An acidic surface with exposed aromatic rings poses a double problem: a binder must accommodate carboxylates that are costly to strip of water while fitting closely against nonpolar groups. The site examined here, on a DUF3224 domain-containing protein, combined these features across its strands and loops. The binder was a nanobody (VHH). All structures and effects on binding were computed, not measured.

Target sequence: MSTNSYTVTSWDEHVVAGSDTGPHYAHAHATSTYRGVIEGTASVDYLLYYDEATAHGGQRAPGYERVEGSVAGRSGTFVLRHDVAYTANGISDRFTVVPGSATGELAGLEGSGTAASANETVPYTFDYHLPEGGTDSVDPRGGA

Starting nanobody: EVQLVESGGGLVQAGGSLRLSCVASGIRIAFGVYAWYRQPPGNERDWVATIAAGGTNYADSVKGRFTVSRDNAKNTLYLQMNSLEPEDTATYYCWDIVRRIWGQGTLVTVSS

This is the structural model for those sequences.
């Protein structure tokens, strides 16, 4: 059965403020391919804070990701808000669907998930709800 | 154009030492999470070591023999390999965990 995973397919990053030899932050634009309950392609924009002197380790980086594809067979687009950390154990990410961002058959999508890995392919969890609303236009199979 | 380029591989006798380098361009290694992986002939890539701002981790098979470090001024990641054994024979890769970028690899052959 399909495993919930994604793979980053490109990464472009540049310094926004500060010096690349000291504390600074950067904007990264990346693309990904999703498999599993989410199928499709995505682009994400992160703000990454870098501090070589801190013992705090991986600061959590905010990001927004636009996904184009499907959730459980229902097609549309949606935006995920990410909160990701980078540590010696790899990435650790928490993300949520931005309320009101979903389109098409995904209108009203809510959900959240996690991802963690040091590897090229990143497994994720995604707990979601697709509303039935006051209309019958929404497919009730979204959670199964 | 972010790139990682490994070097320093070669033929070494068992018990010997070798230092691998991974030079980064387009990014600063001071601020990332980097790993060394190795791929023995005919096998999958195996994790060797990871370095981040908060510390380092090592695979059990290399603990006490290998040390990962970085030189921020040279924008270079190092893997110091001591007490080499024939089973350390592999192509060694550096990996940028944040950006998902592999280097091209450098071959280490340990002869008995």
């Amino acid at each position: 059965m399909s495993t919930n995973s994604y793979t980053v397919t490109s990464w472009d990053e540049h310094v926004v403020a500060g010096s690349d030899t000291g504390p600074h932050y950067a904007h990264a634009h990346a693309t990904s391919t999703y498999r599993g309950v989410i199928e499709g392609t995505a682009s994400v924009d992160y703000l990454l804070y870098y501090d070589e002197a801190t013992a705090h380790g991986g600061q959590r980086a905010p990001g927004y990701e636009r996904v184009e594809g499907s959730v459980a067979g229902r097609s549309g687009t949606f935006v995920l808000r990410h909160d990701v950390a980078y540590t010696a154990n790899g990435i650790s990410d928490r993300f949520t669907v931005v309320p009101g961002s979903a389109t098409g058959e995904l209108a009203g999508l809510e959900g959240s998930g996690t991802a963690a890995s040091a590897n090229e392919t990143v497994p994720y969890t995604f707990d979601y709800h697709l509303p039935e609303g006051g209309t019958d236009s929404v497919d009730p199979r979204g959670g199964a | 154009e972010v790139q990682l380029v490994e070097s320093g591989g070669g033929l070494v006798q068992a018990g010997g030492s070798l230092r691998l380098s991974c030079v980064a361009s387009g990014i600063r290694i001071a601020f990332g999470v980097y790993a060394w992986y190795r791929q023995p002939p005919g096998n999958e890539r195996d994790w060797v070591a990871t370095i981040a701002a908060g510390g380092t981790n090592y695979a059990d098979s290399v603990k006490g023999r290998f040390t990962v470090s970085r030189d921020n001024a040279k924008n270079t990641l190092y893997l110091q390999m001591n007490s080499l054994e024939p089973e350390d024979t592999a192509t060694y890769y550096c990996w940028d965990i944040v950006r998902r970028i592999w280097g091209q690899g450098t071959l280490v052959t340990v002869s008995s």

Numbering is sequential along each chain and follows no antibody scheme. Residues belong to the nanobody unless attributed to the target. Each design was compared with its parent, the best design at that point.

## Design 1

Arg28→Gly with Arg100→Lys ranked far worse than the starting nanobody. In the parent, Arg28 of CDR1 lay against target Asp20, and Arg100 of CDR3 against target Val8. The variant could not be placed reliably on the target, so its contacts offered no explanation.

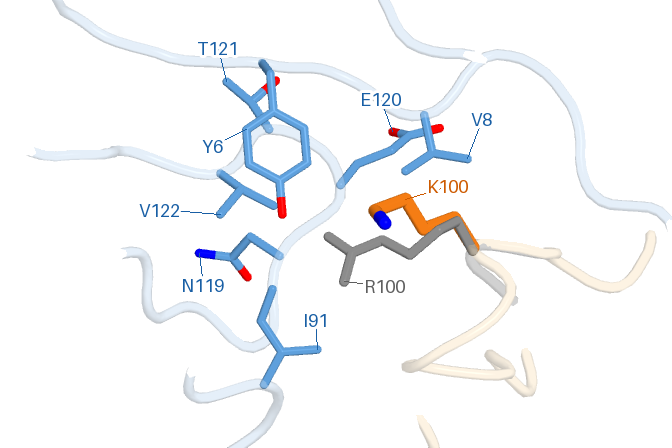
Arg100→Lys is overlaid on the parent's pose near target Val8, Ile91 and Glu120, with the old side chain gray, the new one orange and target residues blue. Throughout, dashed lines are the polar contacts of just the one model drawn; some don't hold up in repeat predictions, and the text doesn't count them.

## Design 2

Asn57→Thr with Arg99→Lys was expected to reduce affinity. In CDR3, Arg99 had rested on target Trp11, formed a salt bridge with target Glu13 and hydrogen-bonded to target Tyr50. Lysine lost only the hydrogen bond, suggesting that charge alone may not replace the branched guanidinium group. In CDR2, Thr57 also gave up a faint contact with target Asn89.

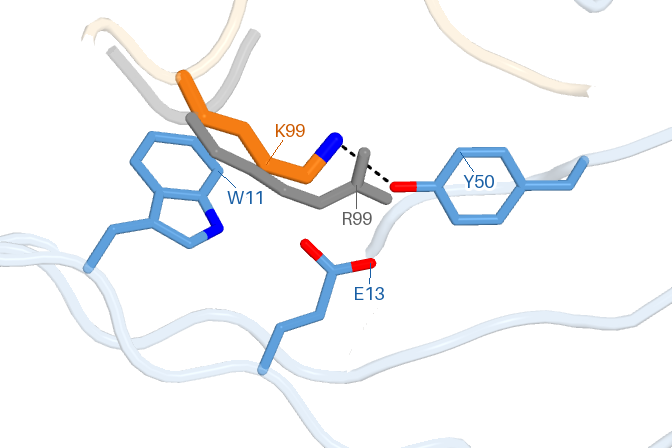
Arg99→Lys is shown with target Trp11, Glu13 and Tyr50.

## Design 3

The design carrying Ala52→Ser and Arg99→Tyr was expected to be a much weaker binder. No dependable pose emerged. Tyrosine could not reproduce the salt bridge to target Glu13, and serine added polarity where Ala52 of CDR2 had met target Ala88; either may have contributed.

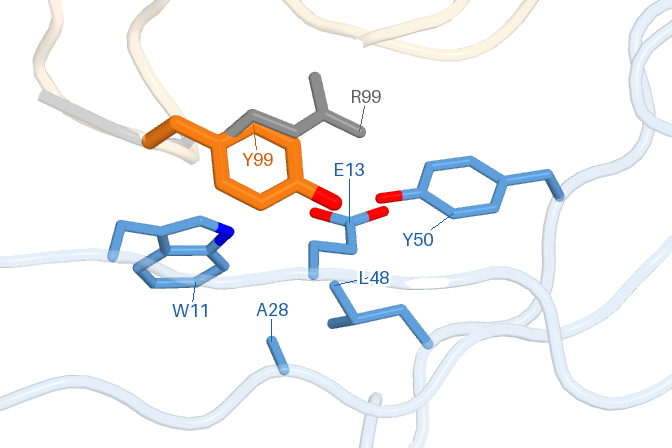
Arg99→Tyr is overlaid on the parent's pose beside target Trp11, Glu13 and Tyr50.

## Design 4

Arg28→Pro and Phe31→His together ranked far worse. Phe31 of CDR1 had nestled among target Gly22, His24, Tyr50, Asp51 and Glu52. A smaller, more polar ring might fill that space poorly, and proline might distort the loop, but the variant's placement was too uncertain to tell.

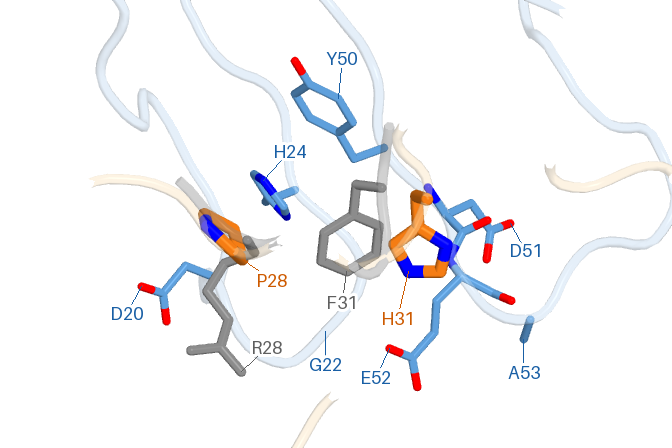
Phe31→His and Arg28→Pro are overlaid on the parent's pose near target Asp20, His24 and Tyr50.

## Design 5

Combining Ala53→Val with Ile97→Gln was expected to hurt. Ala53 of CDR2 had only grazed target Thr54, whereas Ile97 of CDR3 had covered target Gly90. A polar amide may suit that close approach less well than a hydrocarbon, although no reliable pose supported this reading.

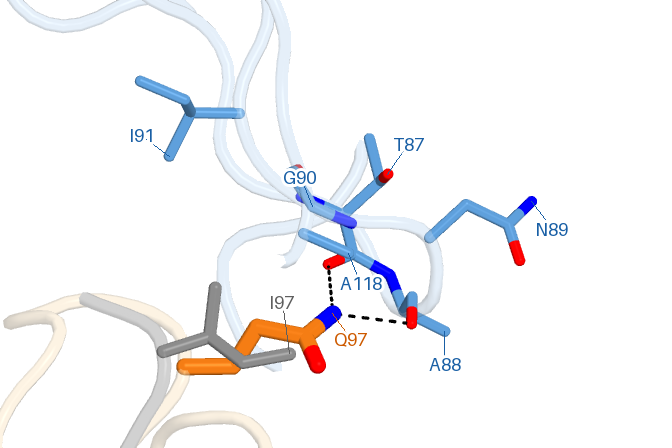
Ile97→Gln is shown near target Gly90, Ile91 and Ala118.

## Design 6

Ala30→Lys with Gly54→Glu was expected to enhance affinity, and this design became the parent. Neither original residue had made a lasting contact. Lys30 of CDR1 now lay along target Glu52, formed a salt bridge with it and hydrogen-bonded to the backbone of target Thr21. Glu54 of CDR2 merely brushed target Ala88.

Elsewhere, Val2 gained a backbone hydrogen bond with target Trp11, Ile27 met target Glu13, and Arg45 formed a salt bridge with target Glu120. Charge pairing by Lys30 was a plausible cause, but it was not tested alone.

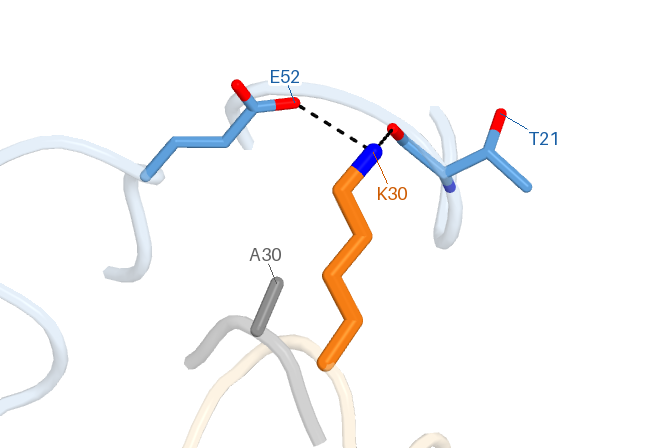
Ala30→Lys is shown with target Thr21 and Glu52.

## Design 7

With Arg99→Met and Arg100→Phe, the modelled interaction got weaker. Met99 stayed on target Trp11 but lost the polar bonds to target Glu13 and Tyr50. Phe100 exchanged a hydrogen bond to target Tyr6 for added packing against target Glu120 and Val122. The nanobody shifted, losing its N-terminal contacts, and the extra packing apparently did not compensate.

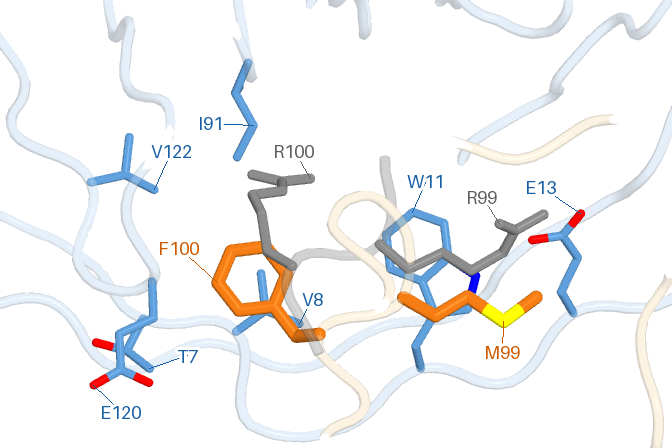
Arg99→Met and Arg100→Phe are shown with target Val8, Trp11, Glu13 and Val122.

## Design 8

Gly55→Asp with Ile97→Leu ranked better, and both changes were carried forward. Leucine covered target Gly90 as isoleucine had, while Asp55 of CDR2 gained a glancing contact with target Ala88. The pose moved, bringing Val33 onto target Tyr86 and Ala52 onto target Thr87 and Ala88, while Glu1, Val2 and Ile27 lost contacts. The benefit may have come from this reseating, since the altered side chains explained little.

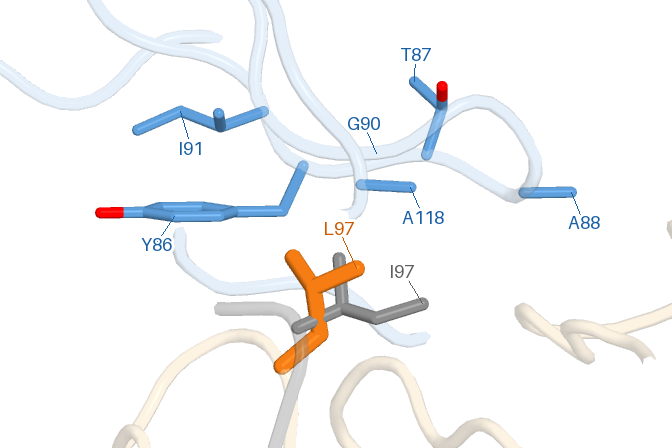
Ile97→Leu is shown among target Tyr86, Gly90 and Ala118.

## Design 9

Val98→Ile and Arg100→His gave a design expected to be a stronger binder, which became the parent. In CDR3, Ile98 retained valine's contacts with target Trp11 and Tyr86, its extra carbon perhaps fitting the rings more snugly. His100 kept target Val8 and reached target Trp11, giving up arginine's hydrogen bonds to the backbone of target Asn119 and Glu120. The two contributions could not be separated.

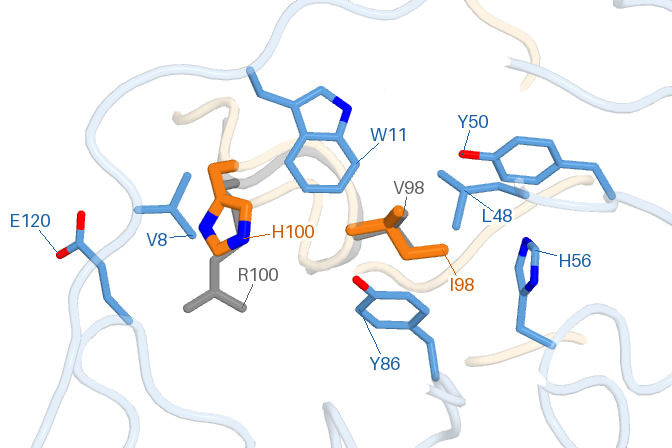
Val98→Ile and Arg100→His are shown with target Val8, Trp11 and Tyr86.

## Design 10

Ala52→Gly with Leu97→Phe was expected to reduce affinity sharply. Without its methyl group, position 52 no longer sat against target Thr87 and only skimmed target Ala55 and Ala88. Phe97 kept target Gly90 and Ala118 but lost the contact that leucine made with target Tyr86 in the parent. Trp95 also left target Asn119, consistent with a poorer fit.

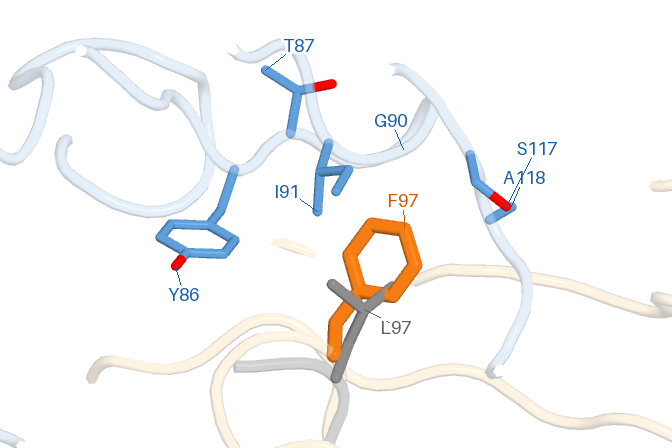
Leu97→Phe is shown near target Tyr86, Gly90 and Ala118.

## Design 11

The modelled interaction got much weaker with Ala53→Arg and Arg99→Asp. Asp99 placed a carboxylate near target Glu13, replacing a salt bridge with probable repulsion, and Trp95, Leu97 and Ile98 each lost packing. Arg53 reached target Glu52 and His56 and hydrogen-bonded to the former's backbone, which did not rescue the design.

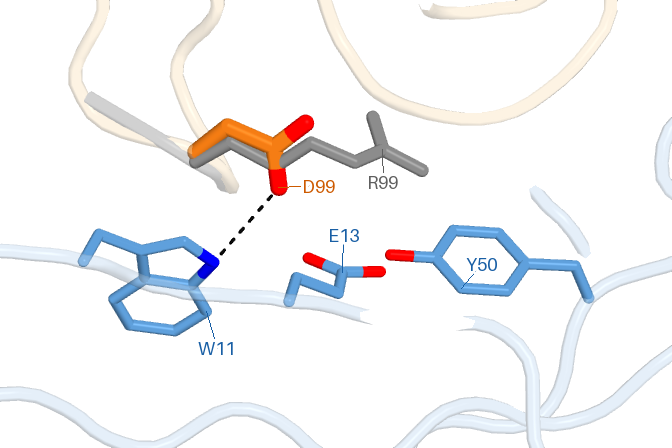
Arg99→Asp is shown with target Trp11, Glu13 and Tyr50.

## Design 12

Gly32→Trp with Leu97→Pro ranked far worse. Trp32 of CDR1 settled against target Tyr50, but Pro97 traded leucine's packing for a backbone hydrogen bond to target Ser117. The nanobody shifted, gaining N-terminal contacts while Val33 left target Tyr86 and Thr87. Either the bulky indole or the rigid proline could have displaced it.

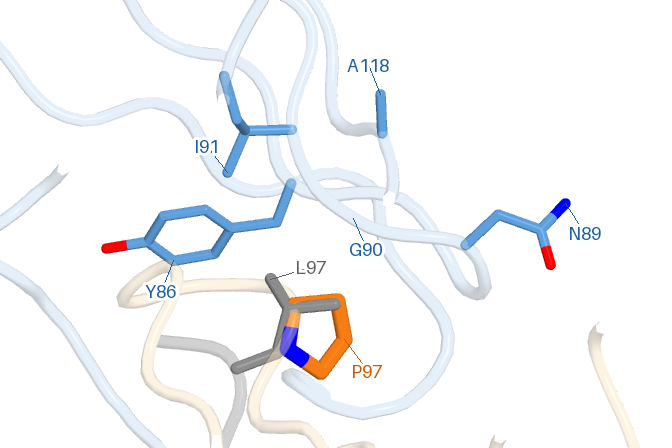
Leu97→Pro is shown among target Tyr86, Gly90 and Ala118.

## Design 13

Pairing Leu97→Phe with Arg99→Leu was expected to hurt greatly. As in design 10, Phe97 lost target Tyr86 and Trp95 lost target Asn119. Leu99 still touched target Trp11 and Glu13, but its hydrocarbon side chain could supply neither the salt bridge nor the hydrogen bond.

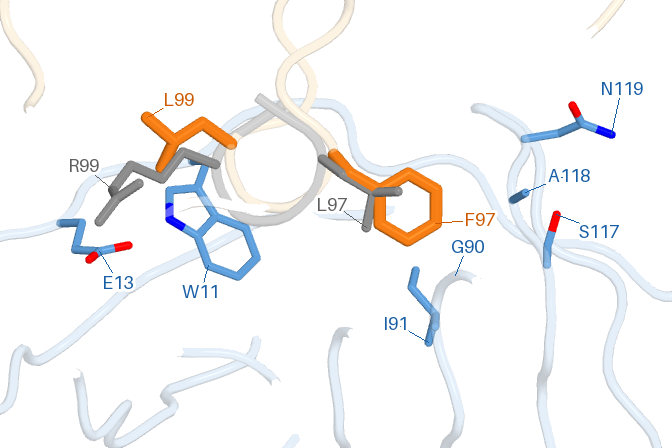
Leu97→Phe and Arg99→Leu are shown with target Trp11, Glu13, Gly90 and Ala118.

## Design 14

The design with Gly32→Ser and Arg99→Tyr was expected to be a weaker binder. Position 32 remained at the margin of the interface. Tyr99 lay against target Trp11 and Glu13 without arginine's polar bonds, again suggesting that packing alone was insufficient there. Arg28 also lost contact with target Asp20.

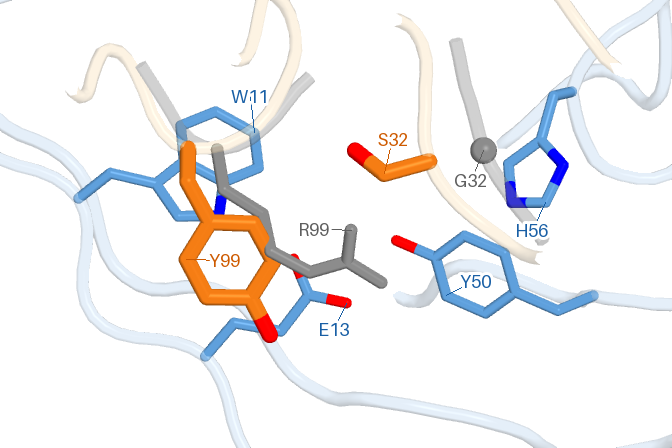
Arg99→Tyr and Gly32→Ser are shown with target Trp11, Glu13, Tyr50 and His56.

## Design 15

Lys30→Gln with Leu97→Trp was expected to reduce affinity substantially. Neutral Gln30 preserved the hydrogen bond to target Thr21 but not the salt bridge to target Glu52. Trp97 reached target Ile91 and Ser117 but left target Tyr86, while Tyr37 and Trp95 both lost target Asn119. The large ring may have disturbed its neighbours' fit.

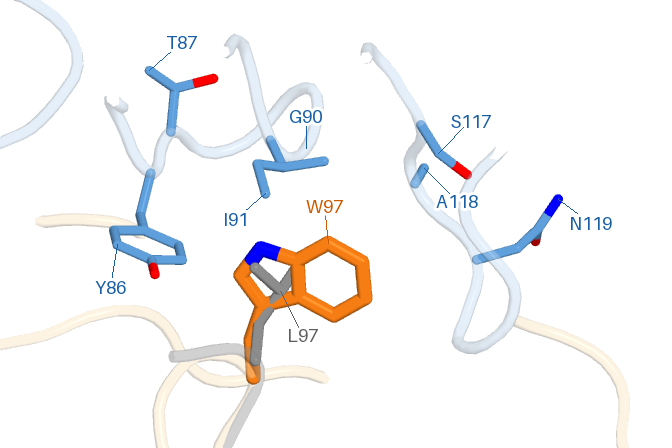
Leu97→Trp is shown near target Tyr86, Ile91, Ser117 and Asn119.

## Design 16

Val33→Tyr in CDR1 and Thr50→Arg in CDR2 together ranked far worse. Both gained hydrogen bonds to the target backbone, Tyr33 along target Thr54 to Gly57 and Arg50 at target Ala88. However, the pose moved, separating Ala52 from target Thr87, Asn57 from target Asn89 and Leu97 from target Tyr86. Close seating on this segment seemed to matter more than the new bonds.

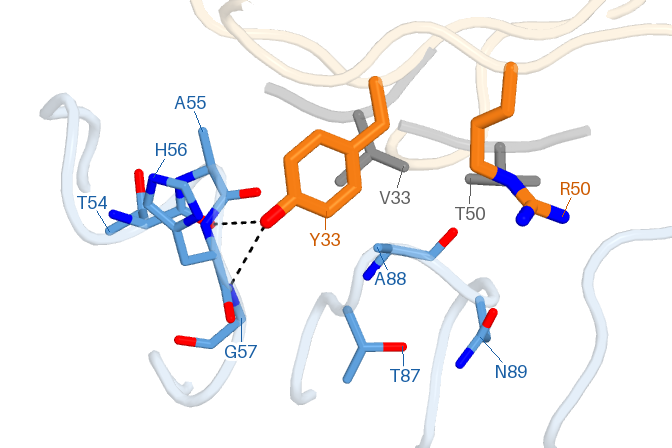
Val33→Tyr and Thr50→Arg are shown with target Thr54 to Gly57 and Thr87 to Asn89.

## Design 17

With Arg28→Glu and Arg99→Glu, the modelled interaction got far weaker. The arginines had faced target Asp20 and Glu13, respectively, so both reversals probably introduced repulsion. No trustworthy pose was available to confirm this.

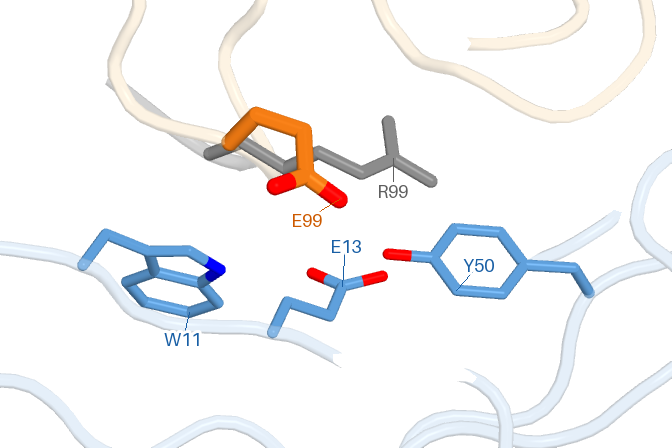
Arg99→Glu is overlaid on the parent's pose beside target Trp11, Glu13 and Tyr50.

## Design 18

Lys30→Ala and His100→Arg, both returns to starting residues, ranked worse. Ala30 still touched target Glu52 but lacked the salt bridge and the hydrogen bond to target Thr21. Arg100 kept target Val8 without reaching target Trp11, and Arg28 left target Asp20. The result supported keeping Lys30 and His100 as a pair without showing which mattered more.

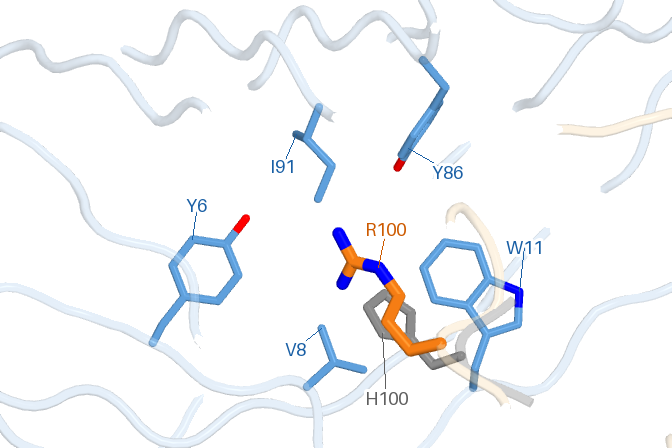
His100→Arg is shown with target Val8, Trp11 and Ile91.

## The preferred design and the target's requirements

Design 9 was the best overall and ranked far better than the start, with a confidently predicted interface. It carried Ala30→Lys, Gly54→Glu, Gly55→Asp, Ile97→Leu, Val98→Ile and Arg100→His.

Final sequence: EVQLVESGGGLVQAGGSLRLSCVASGIRIKFGVYAWYRQPPGNERDWVATIAAEDTNYADSVKGRFTVSRDNAKNTLYLQMNSLEPEDTATYYCWDLIRHIWGQGTLVTVSS

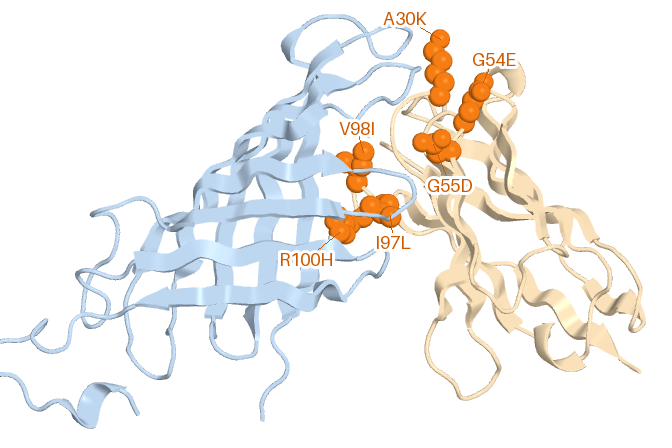
The final complex is shown with the target pale blue, the nanobody pale orange and side chains that differ from the start as orange spheres.

Because changes came in pairs, preferences at single positions remained inferences. The predictions favored positive side chains opposite the target's carboxylates: Arg99, engaging target Trp11, Glu13 and Tyr50 at once, and Lys30, spanning target Thr21 and Glu52. They also favored medium-sized aliphatic residues at 97 and 98 against target Tyr86, His100 beside target Val8 and Trp11, and compact Val33, Thr50 and Ala52 along target Tyr86 to Ala88. Arg28 beside target Asp20, the Phe31 ring near target His24 and Tyr50, and aromatic Tyr37, Trp95 and Trp102 along target Ala118 to Glu120 carried much of the remaining interface.

The predictions disfavored every design that replaced Arg99 or Arg28, including those that set acid against acid. They also disfavored designs with an aromatic, glutamine or proline at 97, or with added bulk at 33 and 50, even when those side chains made new contacts.